# Substitutions in a 77-Residue Minibinder against an Inhibitor of Cysteine Peptidase

The target was the inhibitor of cysteine peptidase from Trypanozoon, possibly a single domain of the full protein.

Target sequence: MSHNLFTEEDNNKTIRMVIGETFTIELKSNPTTGYTWLRSGLAGTELSDCTFAIQSKFNNRAPHDNHKNHRRLLVGAGGTMVLEVKALKPGKHTLSLAYGRPWVGFNAAAKRYNIHVEATA

Starting minibinder sequence: SEEEELERYFDNNERKLEYQIRPLERYIRRQEREAGGSGRDSRRLAALRRILQFFRNALEQLKERRREVMREVRREQ

Predicted starting complex, target first:
């Protein structure tokens, strides 16, 4: 698989990868709301576990545009949360994410995202 | 003016981020005072600190973007 970048359009897709390879998920995020992407289905707020090693950052990415429209698109605080994901175990696994606020619980998560990973040694 | 409009947009968005960061900072400080020293408590605190850093990084990026945009606007005027 040569495609290694996934977005909201790829929700619930299945991908195949080799253990140790990295893929990237970019999900829309507006931190001014207090919301962020978190692992769902677990008690903690940790992104990484024994199945997936995950590093994340916020990217206030400018769209590819001319300079005047460029400035208008840059003034907001919105952007993407960029997750770099490495599968650590062979087999079929699901990475489940929820867009919510960690300090008020996840009972009303606004969005969910899933990627099904078939990892080989 | 474009400059005044842009300054207002950046002020508003920086303020919004700061208001989201403050409750998280207070929550983490409370969790630190109440932590029992277990491995679970340590992992939870570390995760909360990473989330706080995510929001702080977003604010820093917004401030950097403000400087870039305002420099361009002022140079063109």
């Amino acid at each position: 698989m040569s495609h290694n970048l996934f977005t909201e359009e790829d929700n619930n897709k299945t991908i195949r990868m080799v253990i140790g390879e990295t893929f990237t998920i970019e999900l829309k995020s507006n931190p001014t709301t207090g919301y962020t992407w978190l692992r769902s289905g677990l008690a903690g707020t940790e992104l990484s576990d024994c199945t997936f090693a995950i590093q994340s950052k916020f990217n206030n990415r400018a769209p590819h545009d001319n300079h005047k429209n460029h400035r208008r698109l840059l003034v907001g605080a919105g952007g993407t949360m960029v997750l770099e994901v490495k599968a650590l175990k062979p087999g079929k696994h699901t990475l489940s994410l929820a867009y919510g606020r960690p300090w008020v619980g996840f009972n009303a998560a606004a969005k969910r995202y899933n990627i099904h990973v078939e990892a080989t040694a | 003016s474009e400059e005044e409009e842009l300054e207002r947009y950046f002020d508003n968005n920086e303020r919004k981020l700061e208001y989201q960061i403050r409750p998280l900072e207070r929550y983490i400080r409370r969790q630190e005072r109440e932590a029992g020293g277990s491995g679970r408590d340590s992992r939870r605190l570390a995760a909360l600190r990473r989330i706080l850093q995510f929001f702080r990084n977003a604010l820093e990026q917004l401030k950097e973007r403000r400087r870039e945009v305002m420099r361009e606007v002022r140079r063109e005027q």

Every structure and every effect on binding reported here was computed; none was measured in the laboratory.

## 1. Asn13 to Gln

The starting design served as the first current lead. Its Asn13, in the first helix, rested against Ala77 in a loop of the target. The substitution to Gln kept the amide group and lengthened the side chain by one carbon.

The mutant ranked level with the current lead, which was retained. Gln13 made only marginal contact with the target's Thr32 and Ala77. The two residues are chemically alike, which may be why so little changed.

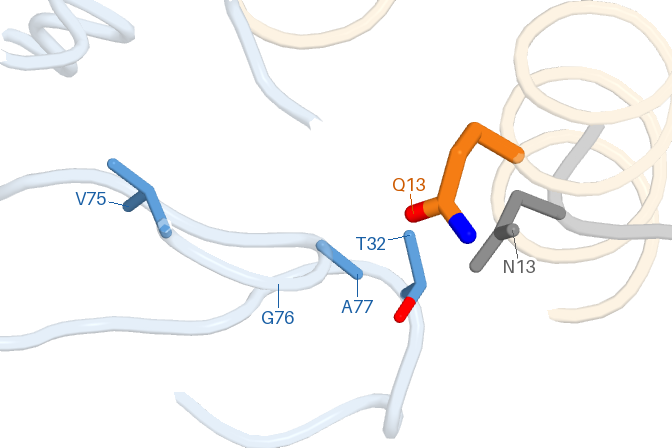
Close-up of Asn13 to Gln, with the old side chain in gray, the new one in orange and the target's Thr32, Val75, Gly76 and Ala77 in blue. Only one of the repeated predictions is pictured each time, with dashes for its possible hydrogen bonds; the text goes by what most predictions agree on, which may be fewer bonds.

## 2. Ala58 to Leu

Ala58 sat in the middle of the second helix, where its small methyl group lay against Pro31 and Phe58 of the target. The substitution to Leu introduced a much larger nonpolar side chain.

This mutant ranked far worse, and the current lead stayed in place. The complex could not be modelled with confidence, so no new contacts can be described. A likely reason is size: the space that held alanine may not have had room for leucine.

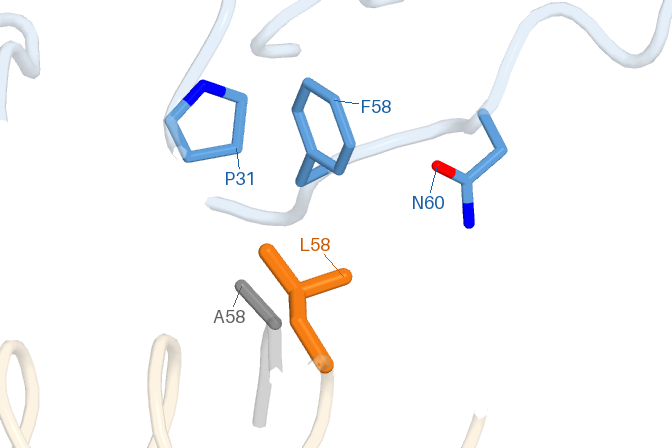
Close-up of Ala58 to Leu, with the target's Pro31, Phe58 and Asn60.

## 3. Glu2 to Asp

Glu2, near the start of the first helix, formed a salt bridge with the target's Arg71. Changing it to Asp preserved the negative charge on a shorter side chain.

By the score, the mutant was on par with the current lead, which was not replaced. Asp2 had no lasting contact with the target, so the salt bridge was gone. Its loss without a penalty suggests that this pairing, at the end of the helix, contributed little to the predicted binding.

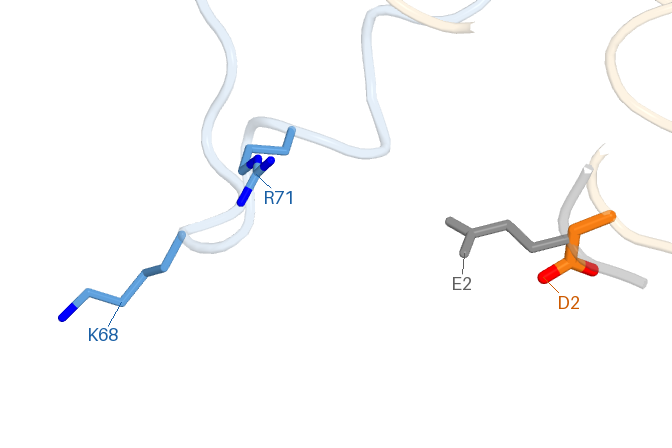
Close-up of Glu2 to Asp, with the target's Lys68 and Arg71.

## 4. Gln20 to Ala

Gln20 lay midway along the first helix. Its side chain hydrogen-bonded to the backbone of the target's Thr32 and rested against Thr32, Thr33 and Gly34. Alanine removed the amide and most of the side chain.

The substitution was predicted to impair binding, and the current lead was kept. Ala20 grazed the target's Pro31, Gly34 and Trp103. Nearby, the binder's Pro23 and Leu24 gained contacts with Trp103 and Pro102, while Tyr9 lost its contact with Val75. The probable cause was the missing hydrogen bond, which alanine's side chain cannot make.

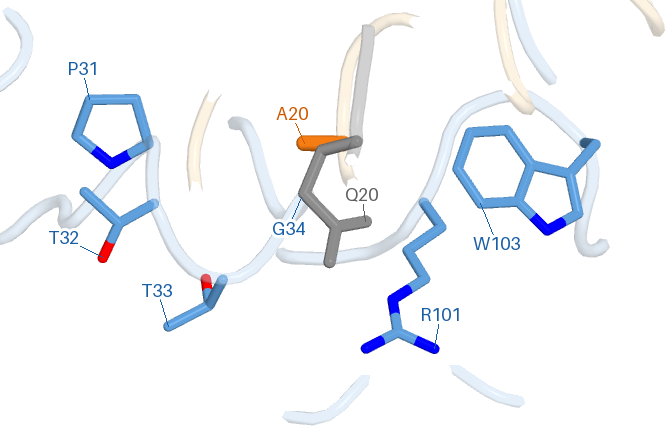
Close-up of Gln20 to Ala, with the target's Pro31, Thr32, Thr33, Gly34, Arg101 and Trp103.

## 5. Gln61 to Lys

Gln61, in the second helix, used its side chain to hydrogen-bond to the backbone of the target's Phe58 and Asn60, and it also lay against Phe58. Lysine replaced the neutral amide with a long, positively charged chain.

The mutant underperformed the current lead in silico and was not carried forward. Lys61 kept the hydrogen bond to the backbone of Phe58 and added one to Asn59, but lost the one to Asn60. Elsewhere, the binder's Phe54 no longer touched the target's Lys57, and Arg65 gained a contact with Pro63. The lost bond to Asn60 may account for the lower rank.

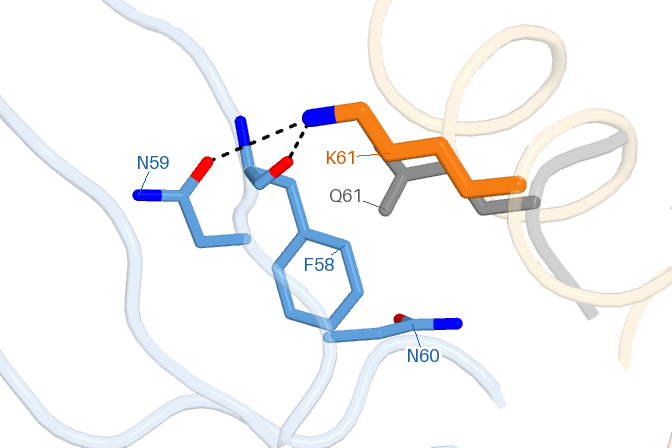
Close-up of Gln61 to Lys, with the target's Phe58, Asn59 and Asn60.

## 6. Glu72 to Asp and Glu76 to Gln

Two substitutions near the end of the second helix were made together. Glu72 was in slight contact with the target's Arg71, and Glu76 formed a salt bridge with the same arginine. The first change shortened an acid; the second replaced an acid with a neutral amide.

The double mutant outperformed the current lead in silico and became the new lead. Asp72 rested against the target's His70, while Gln76 had no lasting contact. Elsewhere, the binder's Leu6 reached Leu74, the backbone of Gln61 hydrogen-bonded to Asn60, and Glu68 formed a salt bridge with Arg61. In exchange, Glu2 lost its salt bridge with Arg71, Tyr9 its contact with Val75, and Gln20 its contact with the side of Thr32. Because the changes came as a pair, the gain cannot be assigned to either one.

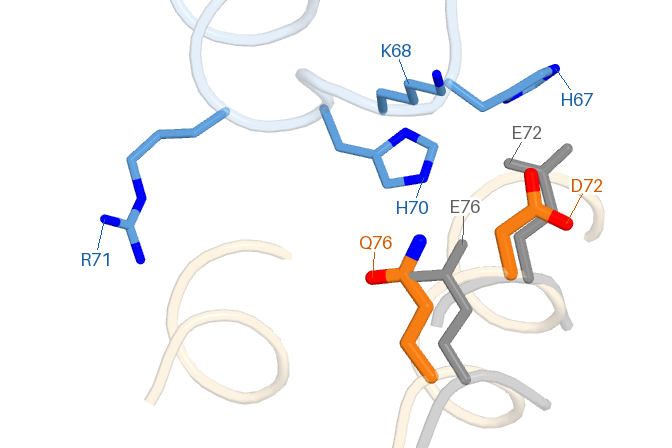
Close-up of Glu72 to Asp and Glu76 to Gln, with the target's His67, Lys68, His70 and Arg71.

## 7. Leu6 to Ile

In the current lead, Leu6 of the first helix lay against His70 and Leu74 on a helix of the target. Isoleucine has the same number of carbons but branches closer to the backbone.

The mutant was inferior by the score, so the lead did not change. Ile6 still touched both His70 and Leu74. The differences appeared farther away: the binder's salt bridges from Arg50 to Glu46 and from Glu68 to Arg61 were lost, as was the backbone hydrogen bond from Gln61 to Asn60. The contacts at position 6 do not explain the result, although the change in side-chain shape may have shifted the fit.

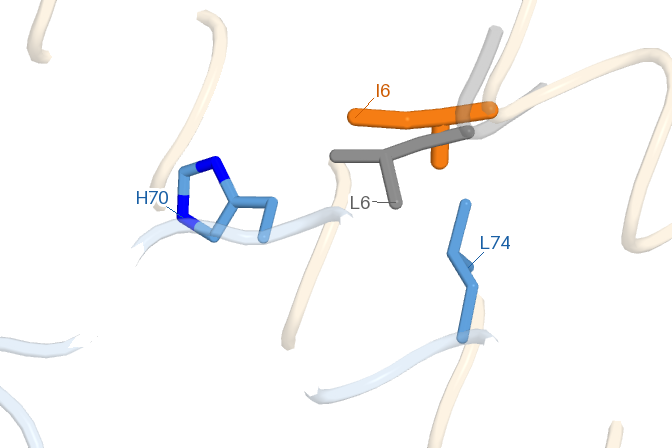
Close-up of Leu6 to Ile, with the target's His70 and Leu74.

## 8. Phe54 to Leu

Phe54 sat in the second helix, its aromatic ring against the target's Thr36, Lys57, Phe58 and Met81. Leucine kept the position nonpolar but made it smaller.

The substitution was predicted to improve binding, and the mutant became the current lead. Leu54 made only light contact with the target's Thr36, Ser56, Phe58 and Met81, while the binder's Gln20 regained its contact with Thr32. Fewer close contacts at the site do not explain a better rank, and the cause remains open.

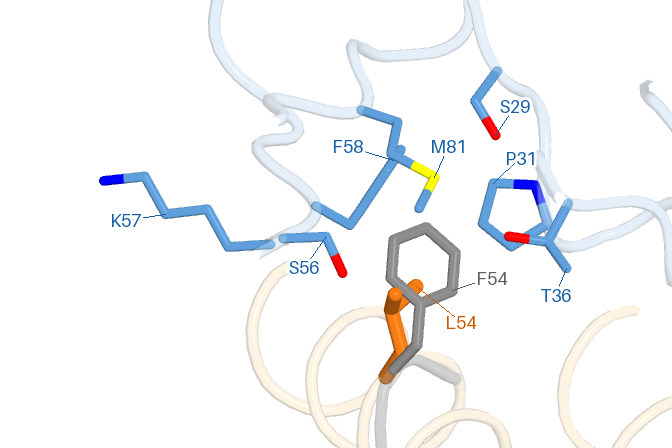
Close-up of Phe54 to Leu, with the target's Ser29, Pro31, Thr36, Ser56, Lys57, Phe58 and Met81.

## 9. Asn13 to Gln, in the new lead

The substitution from the first mutant was repeated in the updated design. Here Asn13 only brushed against the target's Thr32.

Again the mutant ranked about the same, and the current lead was retained. Gln13 made the same marginal contact with Thr32. With so little interaction before or after, this position appeared tolerant of either amide.

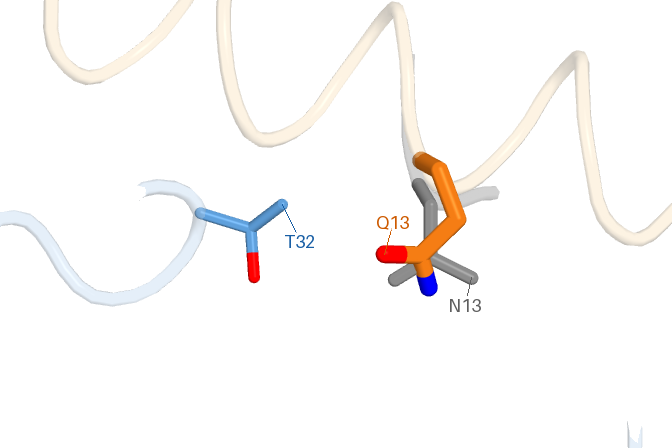
Close-up of Asn13 to Gln in the new lead, with the target's Thr32.

## 10. Asp72 to Leu

Asp72, introduced earlier near the end of the second helix, rested against the target's His70. Leucine replaced its negative charge with a nonpolar side chain.

This mutant ranked lower than the current lead, which remained unchanged. Leu72 held no lasting contact with the target, and the neighbouring Val69 also lost its contact with His70. Tyr9 gained a hydrogen bond to the backbone of Leu74. An acid probably suits this site better because the target's surface here is rich in basic side chains.

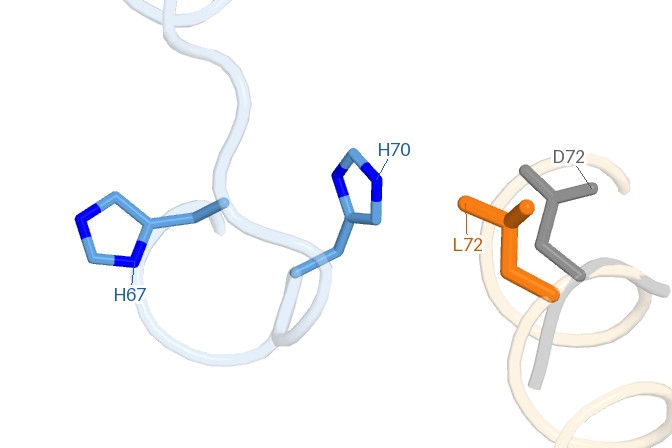
Close-up of Asp72 to Leu, with the target's His67 and His70.

## 11. Glu5 to Phe and Leu17 to Asn

Both substitutions fell in the first helix. Glu5 lay against the target's Leu74, and Leu17 covered Pro31 and Thr32. The first change exchanged a charge for an aromatic ring; the second exchanged a nonpolar side chain for a polar one.

The double mutant ranked far worse, and the current lead was kept. Phe5 lay against Arg71, while Asn17 touched Thr32 but no longer Pro31. The binder's Gln20 lost its hydrogen bond to the backbone of Thr32, and Lys16 lost its contact with that residue. New contacts appeared from Tyr9, Leu24 and Phe55 to Leu74, Pro102 and Tyr35. Polar asparagine may have been a poor match for Pro31, but the two effects cannot be separated.

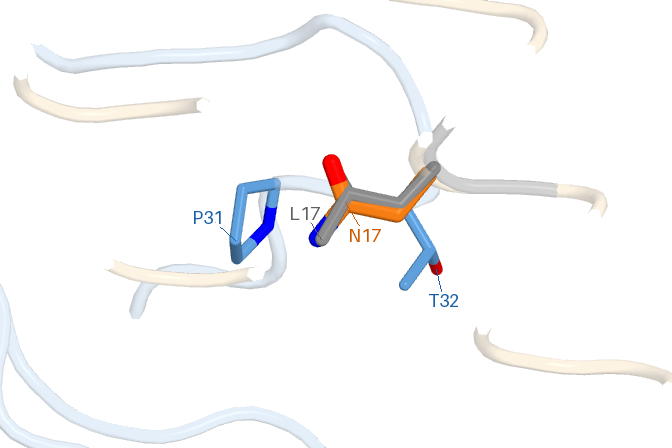
Close-up of Leu17 to Asn, with the target's Pro31 and Thr32.

## 12. Arg50 to Tyr

Arg50, in the second helix, formed a salt bridge with the target's Glu46. Tyrosine removed the positive charge and supplied an aromatic ring with a hydroxyl group.

The mutant was predicted to impair binding, leaving the current lead in place. Tyr50 rested against the target's Leu47 and hydrogen-bonded to both the backbone and the side chain of Ser56. These new contacts apparently did not make up for the lost charge pairing with Glu46.

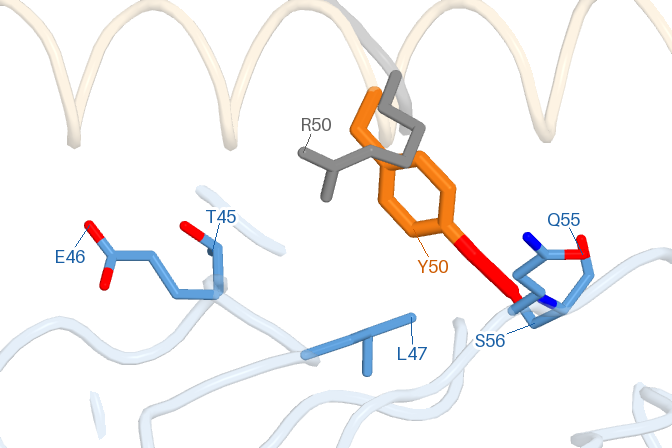
Close-up of Arg50 to Tyr, with the target's Thr45, Glu46, Leu47, Gln55 and Ser56.

## 13. Phe55 to Thr

Phe55 of the second helix placed its ring against Pro31, Gly34 and Thr36 of the target. Threonine is much smaller and partly polar.

By the score, the mutant was inferior to the current lead and was set aside. Thr55 had no lasting contact with the target, and Gln20 lost its contact with Thr33. Arg50 and Ile51 gained contacts with Leu47 and Thr36. Threonine was probably too small to replace the nonpolar surface that the ring had covered.

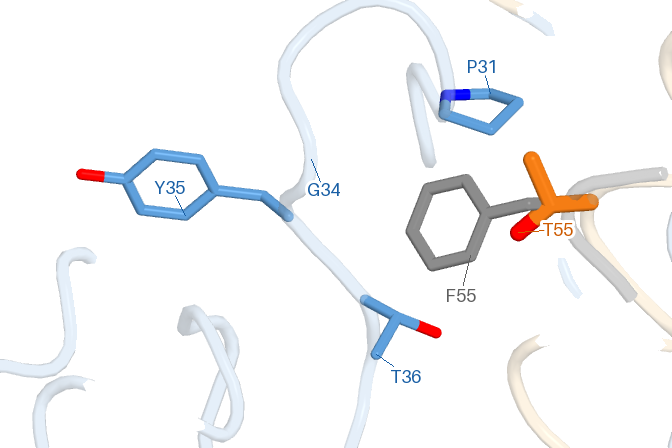
Close-up of Phe55 to Thr, with the target's Pro31, Gly34, Tyr35 and Thr36.

## 14. Leu62 to Ile and Glu64 to Arg

These paired substitutions lay in the second helix. Leu62 touched the target's Asn60 lightly, and Glu64 was in similarly light contact with Arg61. The first change altered only the branching of a nonpolar side chain; the second reversed a charge.

The double mutant ranked far worse than the current lead, which was retained. Ile62 kept its slight contact, but Arg64 held none. The binder also lost the salt bridge from Glu68 to Arg61 and the backbone hydrogen bond from Gln61 to Asn60, while Tyr9 gained a hydrogen bond to the backbone of Leu73. Repulsion between Arg64 and the target's Arg61 is a plausible cause, though a contribution from Ile62 cannot be excluded.

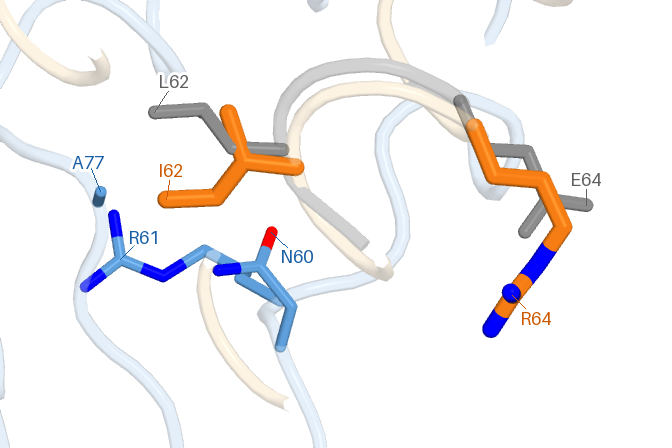
Close-up of Leu62 to Ile and Glu64 to Arg, with the target's Asn60, Arg61 and Ala77.

## 15. Pro23 to Val

Pro23, in the first helix, was in slight contact with Trp103 in a loop of the target. Valine is also nonpolar but lacks proline's ring.

The mutant ranked better and became the current lead. Val23 rested more fully against Trp103, and the adjacent Leu24 gained a contact with Pro102. The added nonpolar contact with the tryptophan is a likely reason for the predicted improvement.

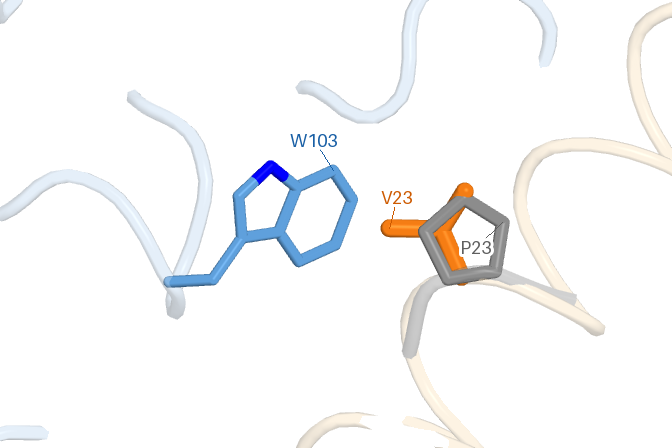
Close-up of Pro23 to Val, with the target's Trp103.

## 16. Gln61 to His

In the current lead, the side chain of Gln61 hydrogen-bonded to the backbone of the target's Phe58 and Asn60 and lay against both residues. Its own backbone also hydrogen-bonded to Asn60. Histidine put a ring in place of the flexible amide.

The mutant underperformed in silico, and the lead stayed as it was. His61 kept only slight contact with Phe58 and Asn60, without the hydrogen bonds. Leu48 and Ile51 also lost their contacts with Thr45. As with lysine at this position, the result is consistent with a need for glutamine's full set of hydrogen bonds.

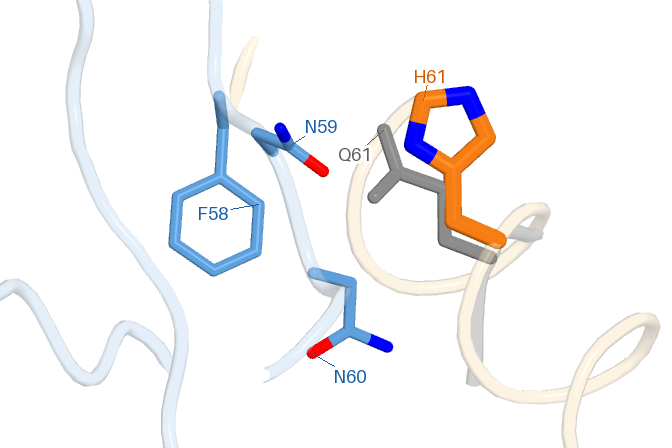
Close-up of Gln61 to His, with the target's Phe58, Asn59 and Asn60.

## 17. Arg44 to Ala

Arg44, near the start of the second helix, made slight contact with the target's Thr45. Alanine removed its charge and most of its length.

The mutant ranked on a par with the current lead and did not replace it. Ala44 still grazed Thr45, while the binder's Glu5 lost a salt bridge with Arg71. Arg44 had interacted so little with the target that its removal would be expected to matter little.

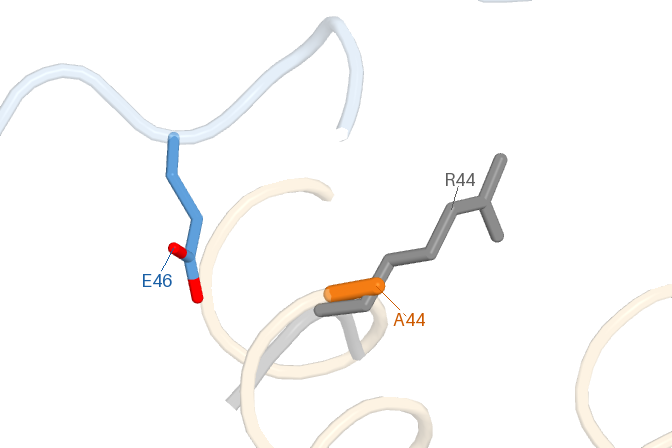
Close-up of Arg44 to Ala, with the target's Glu46.

## 18. Gln20 to Asn and Arg65 to Lys

One substitution was made in each helix. Gln20 hydrogen-bonded to the backbone of the target's Thr32 and rested against Thr32, Thr33 and Gly34. Arg65 formed a salt bridge with the target's Asp65 but sat close to the like-charged Arg61. Both changes kept the chemical character of the side chain while shortening or reshaping it.

Together they produced no clear change in rank, and the current lead was retained. Asn20 hydrogen-bonded to the backbone of Pro31 and Thr32 and touched Gly34 and Trp103. Lys65 kept the salt bridge and hydrogen-bonded to the backbone of Asn60. Conserved polarity and charge may explain the similar result, although offsetting effects are possible.

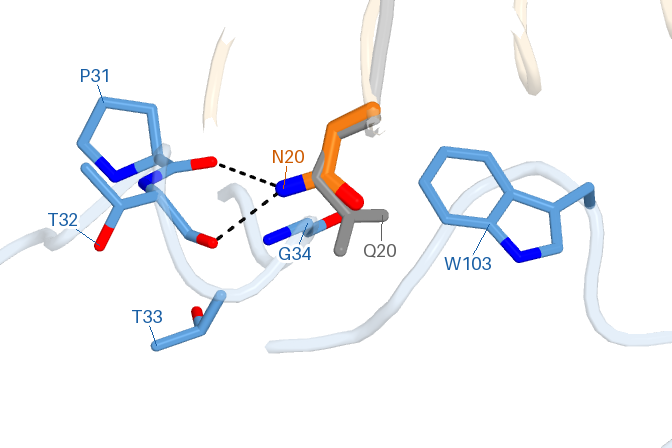
Close-up of Gln20 to Asn, with the target's Pro31, Thr32, Thr33, Gly34 and Trp103.

## The final design

The best design overall was the mutant that introduced Val23. Relative to the start, it carried Val23, Leu54, Asp72 and Gln76, and it ranked far better in silico. Its predicted interface was modelled with confidence.

Final minibinder sequence: SEEEELERYFDNNERKLEYQIRVLERYIRRQEREAGGSGRDSRRLAALRRILQLFRNALEQLKERRREVMRDVRRQQ

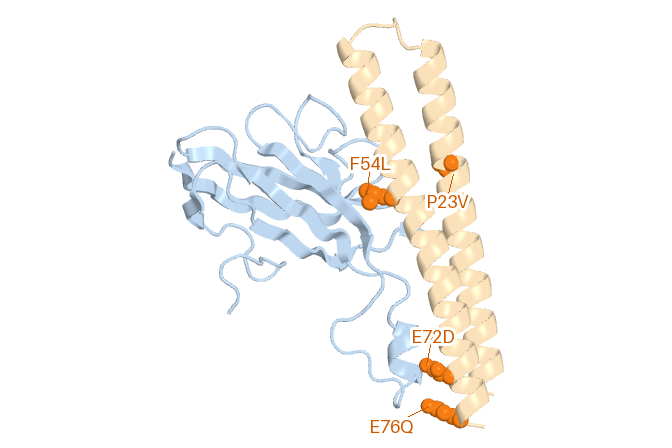
The whole final complex, with the target in pale blue, the binder in pale orange and the side chains that differ from the start, at positions 23, 54, 72 and 76, as orange spheres.

## What this target wants from a binder

The predictions favored a two-helix binder with a nonpolar centre and well-placed polar groups around it. Phe55 covered the target's Pro31, Gly34 and Thr36, and threonine was a poor substitute. Ala58 needed to stay small, since leucine there ranked far worse. At position 54, leucine was preferred to phenylalanine, for reasons the contacts did not reveal. At position 23, valine was preferred to proline beside Trp103. Leucine was preferred to isoleucine at position 6. Leu17 also covered Pro31, but its importance remains uncertain because it was changed only together with Glu5.

Two glutamines stood out for their hydrogen bonds to the target's backbone. Gln61 was favored over both lysine and histidine next to Phe58 and Asn60. At position 20, an amide appeared to be useful: alanine ranked worse, whereas asparagine was tolerated alongside Arg65 to Lys.

Charge mattered by location. Arg50 suited the target's Glu46, and an acid at position 72 was favored over leucine near His70. Acidic residues at 64 and 68 faced Arg61 in the final model; placing arginine at 64 is best avoided, though that evidence came from a paired change. Not every charged contact was valuable, as Glu2 could lose its salt bridge without a predicted cost. Positions 13 and 44 tolerated the changes tried and offered little leverage.

For this target, the predictions therefore favor keeping the nonpolar centre closely fitted, preserving the glutamine hydrogen bonds and matching charges to the local surface. They advise against adding bulk at position 58, shrinking the side chain at position 55 or removing the positive charge at position 50.